# Editing a minibinder against YvaP

An arginine stands on a helix of YvaP, a putative HTH-type transcriptional regulator from Actinomycetes, with a glutamate beside it and more arginines nearby. An 89-residue minibinder is modelled against this face and a neighbouring strand and loop.

Target sequence: MSGVPESVERHCPAFQVAVELAGRRWNGAILLAAARGAARYSEFLTAVPGISERLLAQRLRELDAEGVLVRTVVPSTPVQITYSLTDKGTELVEAVRPLIAWGERWIGAGARVDG

Starting binder: MRAILKIIKKSGNENPVAIKDTIKAIVIQADDAFEDGELDEEEAKSNAFEQIKSQLSDFLESLSSEIRNQFEQAVKAYLDDFFAEDDDD

Backbone model:
């Protein structure tokens, strides 16, 4: 901590966590899919082309652990799992929406999440 | 999963999306147990395979033995592929 510049420390934990959470590859697309109504795993997989199945499962688990999504497991046979935005997640989507617009304007629809 | 969907559709099942979603939910739960350290990778795959057979038993009983074998092999291949993926792409 003492070796870190003062300005970095002033922006530190809350901003750093938010930037890394929202800016991690695929997370923006996942959040946008949820805001547009995706709920089942397969709907997210369709809405976020290029993501691998296991990586999507990992990201949904991460977003649930952060309280951005809530995972609901219906205790039925067969089992059903859905994800939905929390209030925290909805506010995060609104916070990143200008960044999404910036990307569409300056980078365009041809960009790939992997590159 | 494409191979699994192809087999489900070939079977004439009315709800291939529901069966697909069930398989994915079971695999997600097995992956949770693996990530939490409760199961190793082989245990997670075995658990998922047995849960798929158990929870979809009515669907599986509706299949000819040839189509059932194809489905089970496709599920095993899917589980191998799922657990072989990582996040470095």
């Amino acid at each position: 901590m003492s070796g870190v510049p003062e300005s970095v420390e002033r922006h530190c934990p809350a901003f750093q966590v938010a930037v890394e959470l929202a800016g991690r590859r695929w997370n923006g697309a996942i959040l946008l899919a949820a805001a547009r109504g995706a709920a089942r795993y397969s709907e997210f997989l369709t809405a976020v082309p290029g993501i691998s199945e296991r990586l999507l499962a990992q990201r949904l688990r991460e977003l649930d652990a952060e309280g951005v999504l809530v995972r609901t497991v219906v205790p039925s046979t067969p089992v059903q799992i859905t994800y939905s935005l929390t209030d925290k997640g909805t506010e995060l989507v609104e916070a990143v929406r200008p960044l999404i617009a910036w990307g569409e304007r300056w980078i365009g629809a041809g960009a790939r999440v992997d590159g | 999963m494409r191979a699994i969907l192809k087999i489900i559709k070939k079977s004439g099942n009315e709800n291939p999306v529901a069966i697909k979603d069930t398989i994915k939910a079971i695999v997600i739960q097995a992956d949770d147990a693996f990530e939490d350290g409760e199961l190793d990778e082989e245990e997670a795959k075995s658990n998922a395979f047995e849960q798929i057979k158990s929870q979809l038993s009515d669907f599986l009983e509706s299949l000819s033995s040839e189509i059932r074998n194809q489905f089970e092999q496709a599920v095993k291949a899917y589980l191998d592929d799922f657990f072989a993926e990582d996040d470095d792409d």

All structures and outcomes here come from computation, not from measured affinities. Each mutant is made from, and compared with, the baseline, meaning the best design so far. Edits always change the binder.

## A25→L, Q55→E, F82→L and F83→L

Q: Binder A25 rests on target I81, and Q55 lies along the target's T77–V79 loop. F82 packs against target E53 and R54, while F83's backbone hydrogen-bonds to R54. Does editing all four weaken predicted binding?

A: Yes, greatly. The mutant has no reliable pose, so its contacts cannot be read and no single edit can be blamed.

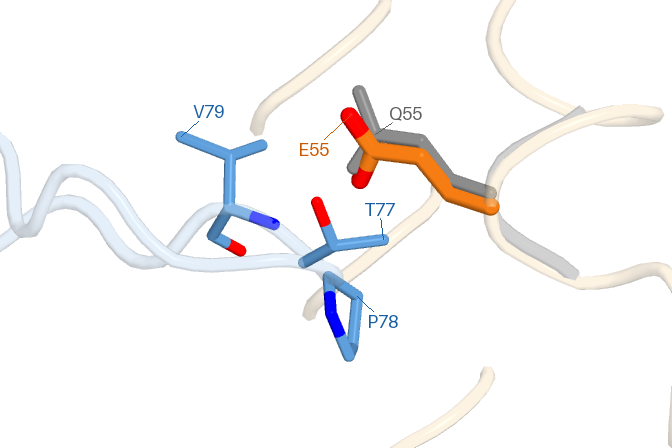
Q55→E overlaid on the baseline's pose by target T77, P78 and V79, with the old side chain gray, the new one orange and target residues blue. Each close-up shows one of several predicted models, with close polar atoms joined by dashes; the text follows the consensus of the predictions, so the two can differ.

## D21→N, D32→L, F82→L and F83→L

Q: In binder helix 2, D21 pairs with target R40 and hydrogen-bonds to S42, while D32 pairs with target R61 and R71. Does neutralizing both, alongside the same phenylalanine edits, compromise modelled binding?

A: Yes, severely, and again the placement is uncertain. Losing the salt bridges is a plausible cause, but the phenylalanine edits may also contribute.

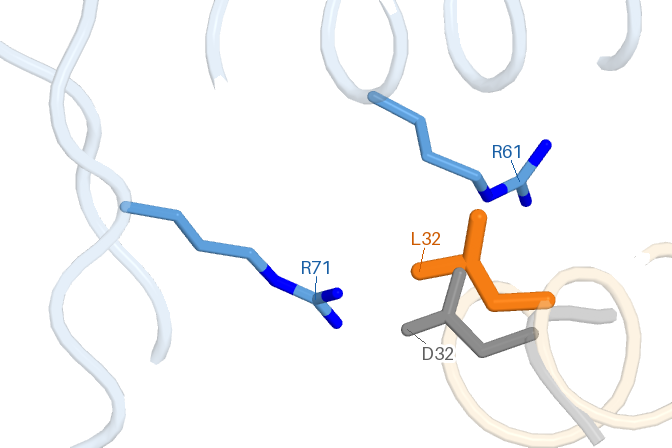
D32→L overlaid on the baseline's pose by target R61 and R71.

## Y78→S

Q: Y78, in binder helix 4, packs against target E53 and hydrogen-bonds to it. What happens to predicted affinity with serine here?

A: It holds about steady, and the baseline stays. Serine makes no lasting target contact, suggesting that the tyrosine's interactions are dispensable.

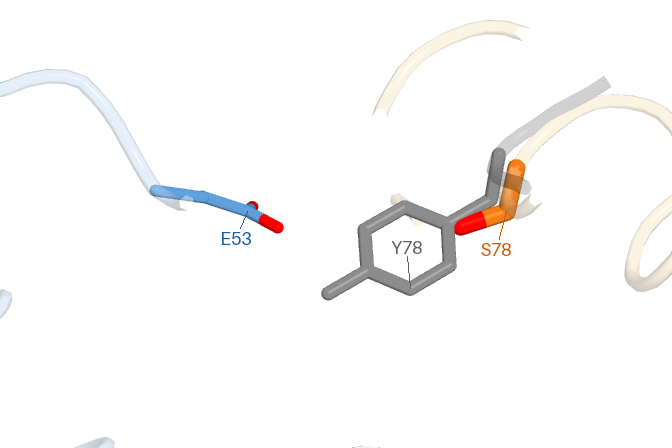
Y78→S beside target E53.

## D89→N

Q: The binder's last residue, D89, hydrogen-bonds through its backbone to target R25. Which way does computed binding move with asparagine?

A: It stays essentially flat, so the edit is not kept. Asparagine only grazes target R24 and R59, and the tip of this tail probably supplies little grip.

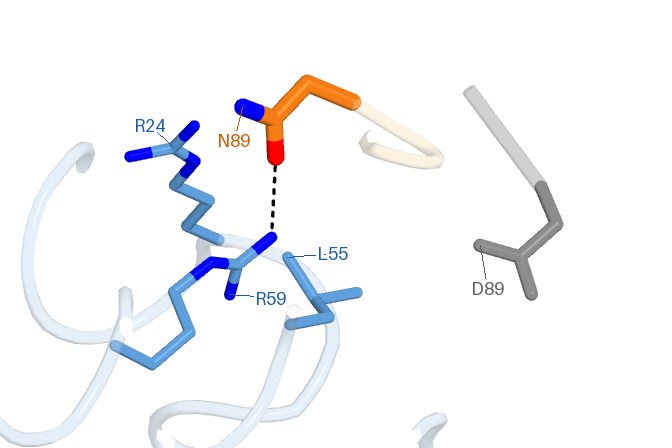
D89→N near target R24, L55 and R59, with the old binder overlaid on the new pose.

## Q29→H, D32→A, E35→R and E85→G

Q: Binder Q29 touches target I81, D32 pairs with R61 and R71, and E35 pairs with R54 and leans on R61. In the binder's tail, E85 hydrogen-bonds to target S52 and the backbone of E53 and R54. Do these edits make a weaker predicted binder?

A: Yes, much weaker, with no dependable pose. Removing three acids and adding an arginine probably suits this positive surface poorly, though the individual effects are unresolved.

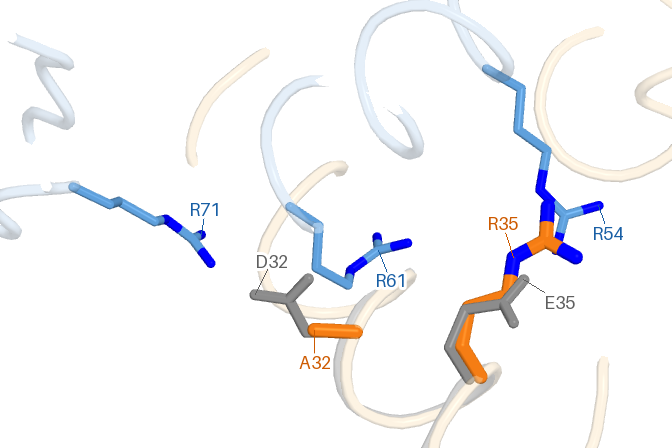
E35→R and D32→A overlaid on the baseline's pose by target R54, R61 and R71.

## K24→E

Q: K24, in binder helix 2, packs on target Y41 and forms a salt bridge with E53. Does reversing its charge compromise predicted binding?

A: No, it is a large improvement, and this mutant becomes the baseline. Glutamate packs on target Y41 and S42, without the bridge. Those contacts hardly explain the gain; perhaps an acid here better complements the arginine-rich face as a whole.

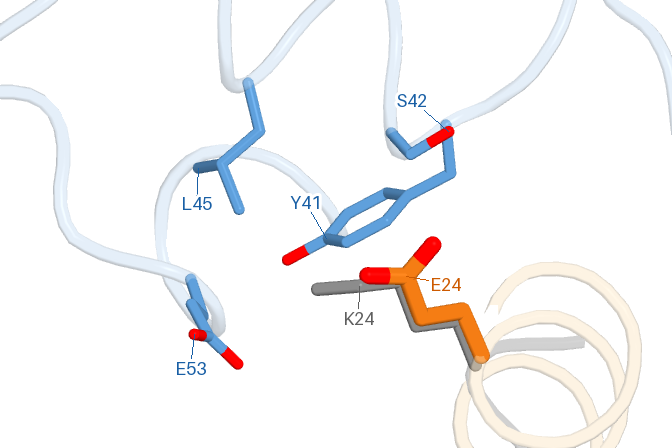
K24→E among target Y41, S42, L45 and E53.

## A25→W

Q: The small A25 side chain in binder helix 2 sits against target I81. What happens to modelled affinity when tryptophan is introduced?

A: It falls sharply. Tryptophan reaches target R71, V73, V79 and I81, and some packing appears elsewhere, but binder D21 loses its packing on R40 and its hydrogen bond to S42, and Q29 leaves I81. The bulky ring seems to shift the helix off its seat.

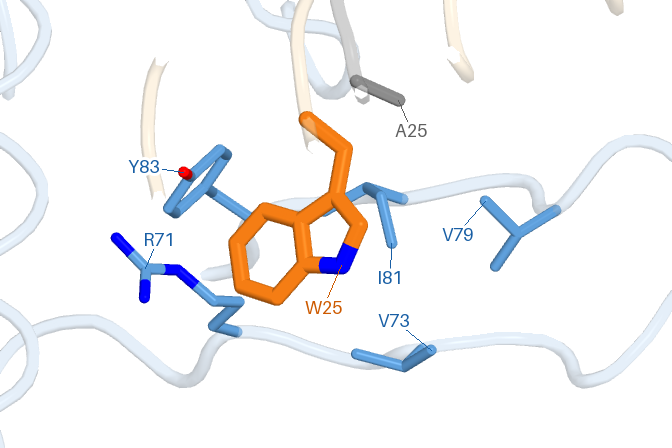
A25→W among target R71, V73, V79, I81 and Y83.

## D32→E

Q: Binder D32 forms salt bridges with both target R61 and R71. In which direction does predicted binding move with a longer acid?

A: Downward. Glutamate keeps the bridge to R71 but merely packs against R61. Since the charge is unchanged, aspartate's shorter reach probably fits better between the two arginines.

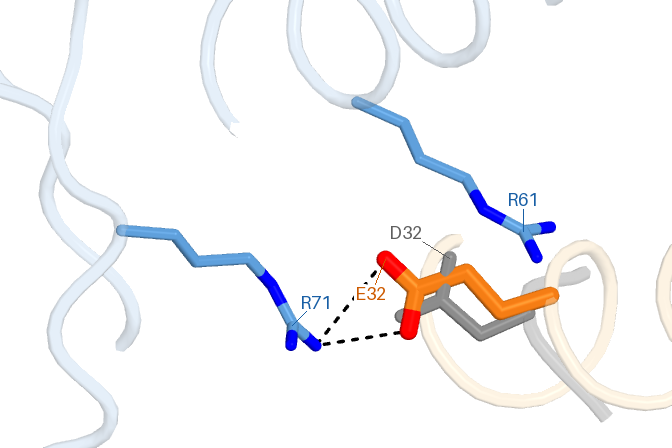
D32→E with target R61 and R71.

## D31→L

Q: D31, in binder helix 2, currently forms a salt bridge with target R54. Does leucine weaken the binder in the prediction?

A: No, it strengthens it, and the edit joins the baseline. Leucine packs on R54, plausibly against the nonpolar stretch of that long side chain. Binder D32 and E35 gain packing on target R61 and Q58 respectively, while F34 loses its packing on R54 and E35 its bridge to it.

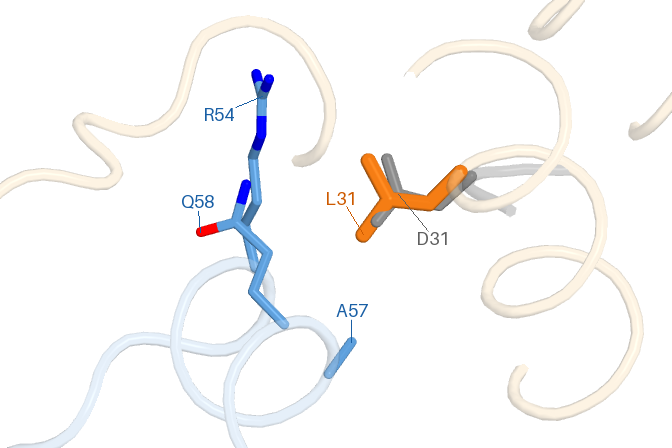
D31→L near target R54, A57 and Q58.

## D89→N, revisited

Q: In this baseline, binder D89 only brushes target R59. Does asparagine now compromise computed binding?

A: No, it roughly matches the baseline, which stays. The new residue has no stable target contact, again consistent with a loose tail end.

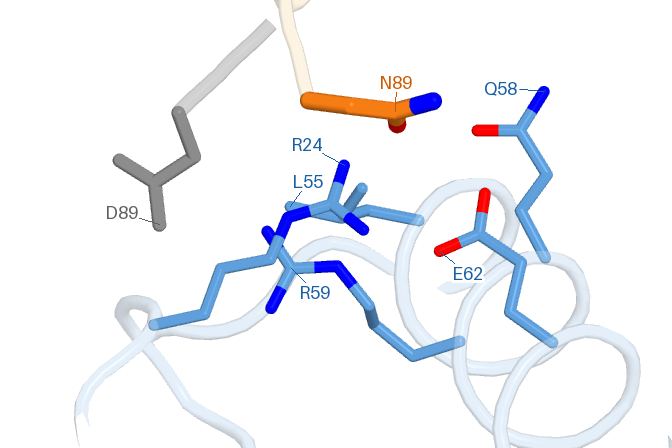
D89→N near target R24, L55, Q58, R59 and E62, with the old binder overlaid on the new pose.

## A18→E

Q: A18, in binder helix 2, has no regular contact with the target. What does glutamate do to predicted affinity?

A: Affinity stays about level, and the edit is set aside. Glutamate finds no partner either, although binder E85 gains a backbone hydrogen bond to target R54. Extra negative charge alone is apparently not enough.

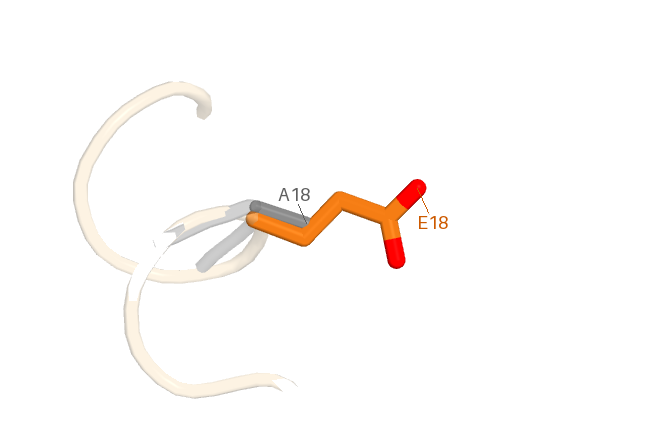
A18→E, with no target residue close enough to draw.

## D21→M

Q: Binder D21 packs and pairs with target R40 and hydrogen-bonds to S42. Where does modelled binding go with methionine?

A: It goes down. Methionine still packs on R40, and binder A25 picks up target V79, but the salt bridge and hydrogen bond disappear. Packing seems a poor substitute for the carboxylate here.

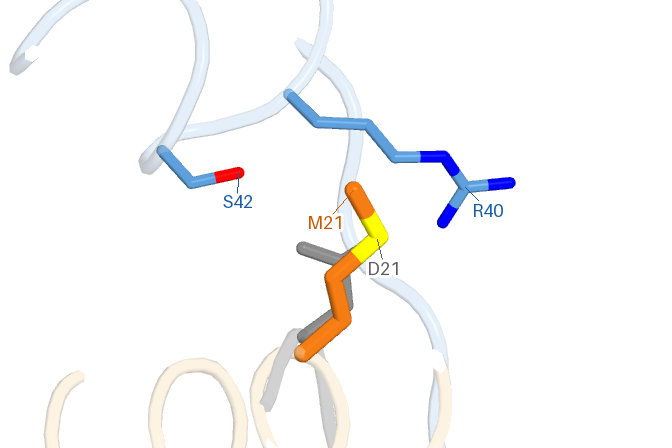
D21→M with target R40 and S42.

## I26→K

Q: I26, in binder helix 2, makes only glancing contact with target V79. Does lysine make for a weaker predicted binder?

A: Yes, weaker. Lysine touches V79 just as lightly, but binder Q55 loses its packing on target P78. Isoleucine may help support the binder surface that receives this loop.

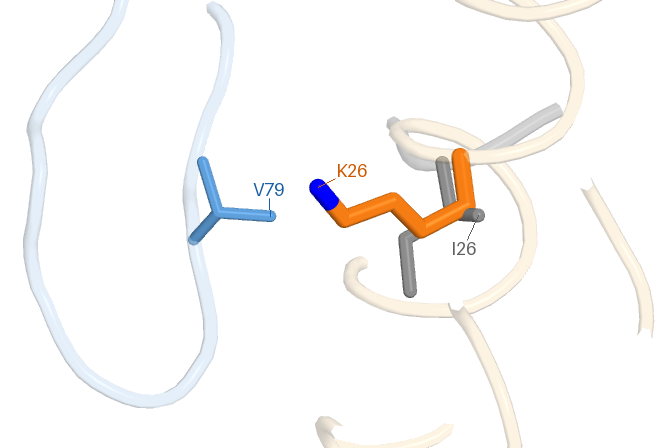
I26→K near target V79.

## D87→E

Q: D87, in the binder's tail, hydrogen-bonds to target Q58. Does lengthening it compromise predicted binding?

A: No, the result is about even, and the baseline stays. Glutamate has no persistent contact, and binder E85 loses a hydrogen bond to the target's R54 backbone. Neither bond appears essential.

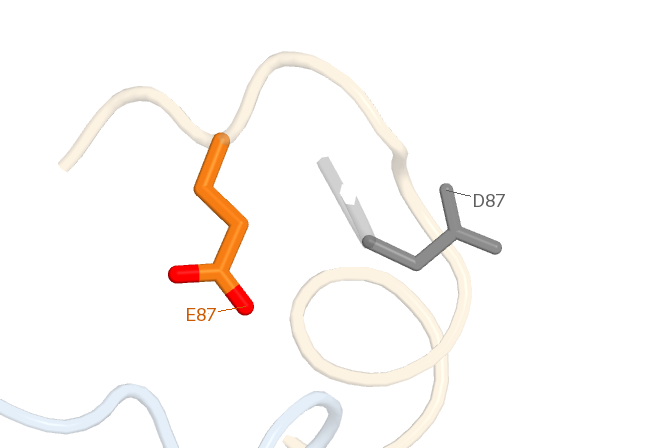
D87→E with the old binder overlaid on the new pose and no target residue close enough to draw.

## A18→E, Q29→L, Y78→W and E85→Q

Q: Binder A18 is clear of the target, Q29 packs on target I81, and Y78 packs and hydrogen-bonds with E53. Binder E85 bonds to the backbone of target E53 and R54 and packs on R54, but sits close to E53's like charge. What happens to computed affinity with all four edited?

A: It rises, and all four enter the baseline. E18 remains unengaged, L29 offers target I81 a nonpolar partner, and W78 keeps both interactions with E53. Q85 removes the like-charge pairing and adds hydrogen bonds to target S52 and R54, while D32 loses a backbone bond to target R61. This mutant cannot show which edit earns the gain.

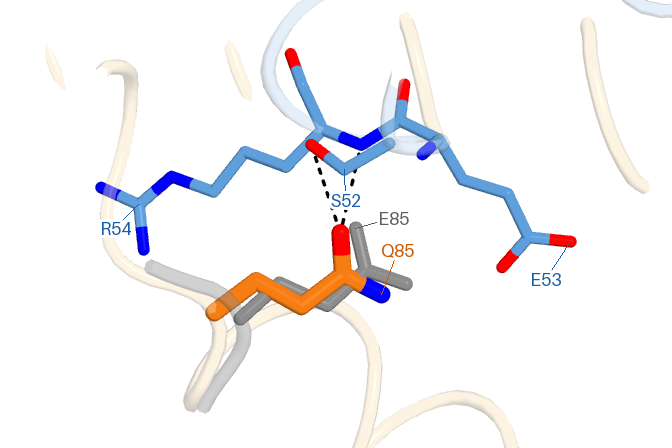
E85→Q with target S52, E53 and R54.

## Q85→E

Q: Binder Q85 hydrogen-bonds along target S52, E53 and R54 and packs on R54. Which direction does predicted binding take when glutamate returns?

A: It barely moves, so Q85 stays. Glutamate keeps most contacts but again lies near E53's negative charge, while binder D89 gains bridges to target R24 and R59. Since A18→E alone also changed little, the preceding gain more likely involves Q29→L, Y78→W or both.

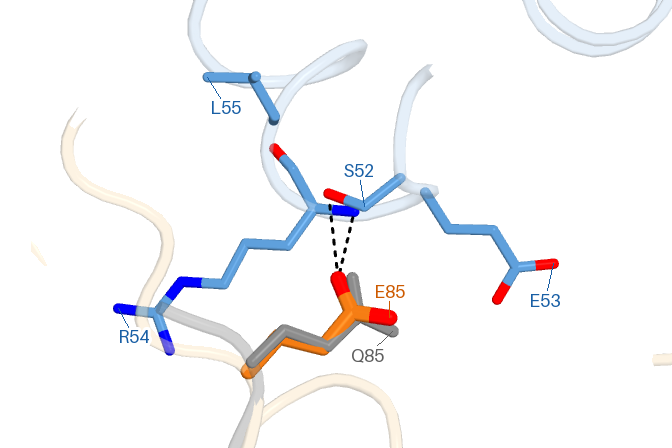
Q85→E with target S52, E53, R54 and L55.

## What YvaP wants from a binder

The best design carries A18→E, K24→E, Q29→L, D31→L, Y78→W and E85→Q. It is predicted to bind far better than the start, with a confidently modelled interface.

Final binder: MRAILKIIKKSGNENPVEIKDTIEAIVILALDAFEDGELDEEEAKSNAFEQIKSQLSDFLESLSSEIRNQFEQAVKAWLDDFFAQDDDD

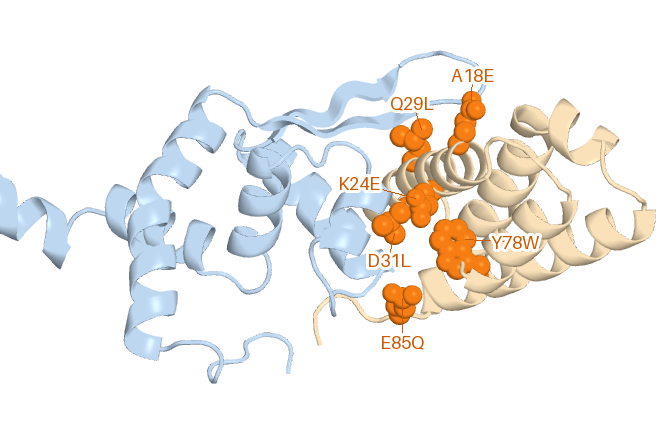
The final complex, with the target pale blue, the binder pale orange and side chains that differ from the start as orange spheres.

The predictions favor an interface carried by binder helix 2, with acids in particular places: aspartate at 21 for target R40 and S42, aspartate at 32 for R61 and R71, and glutamate rather than lysine at 24, against Y41. Between them, they favor a small residue at 25 facing target I81, isoleucine over lysine at 26, and leucine at 31 against target R54. Leucine at 29 and tryptophan at 78 are supported only as part of a group.

Binder Q55 holds the target's T77–V79 loop, E35 meets Q58 and R61, and F82 and F83 meet the helix around R54, though none is tested alone. Position 85 accepts glutamine or glutamate, and 18, 87 and 89 tolerate the edits tried.

The modelled results argue against bulk at 25, a longer acid at 32, methionine at 21 and stripping several interface acids at once. Each salt bridge needs its own test, since those at 21 and 32 appear valuable while those at 24 and 31 can be traded away with a predicted gain.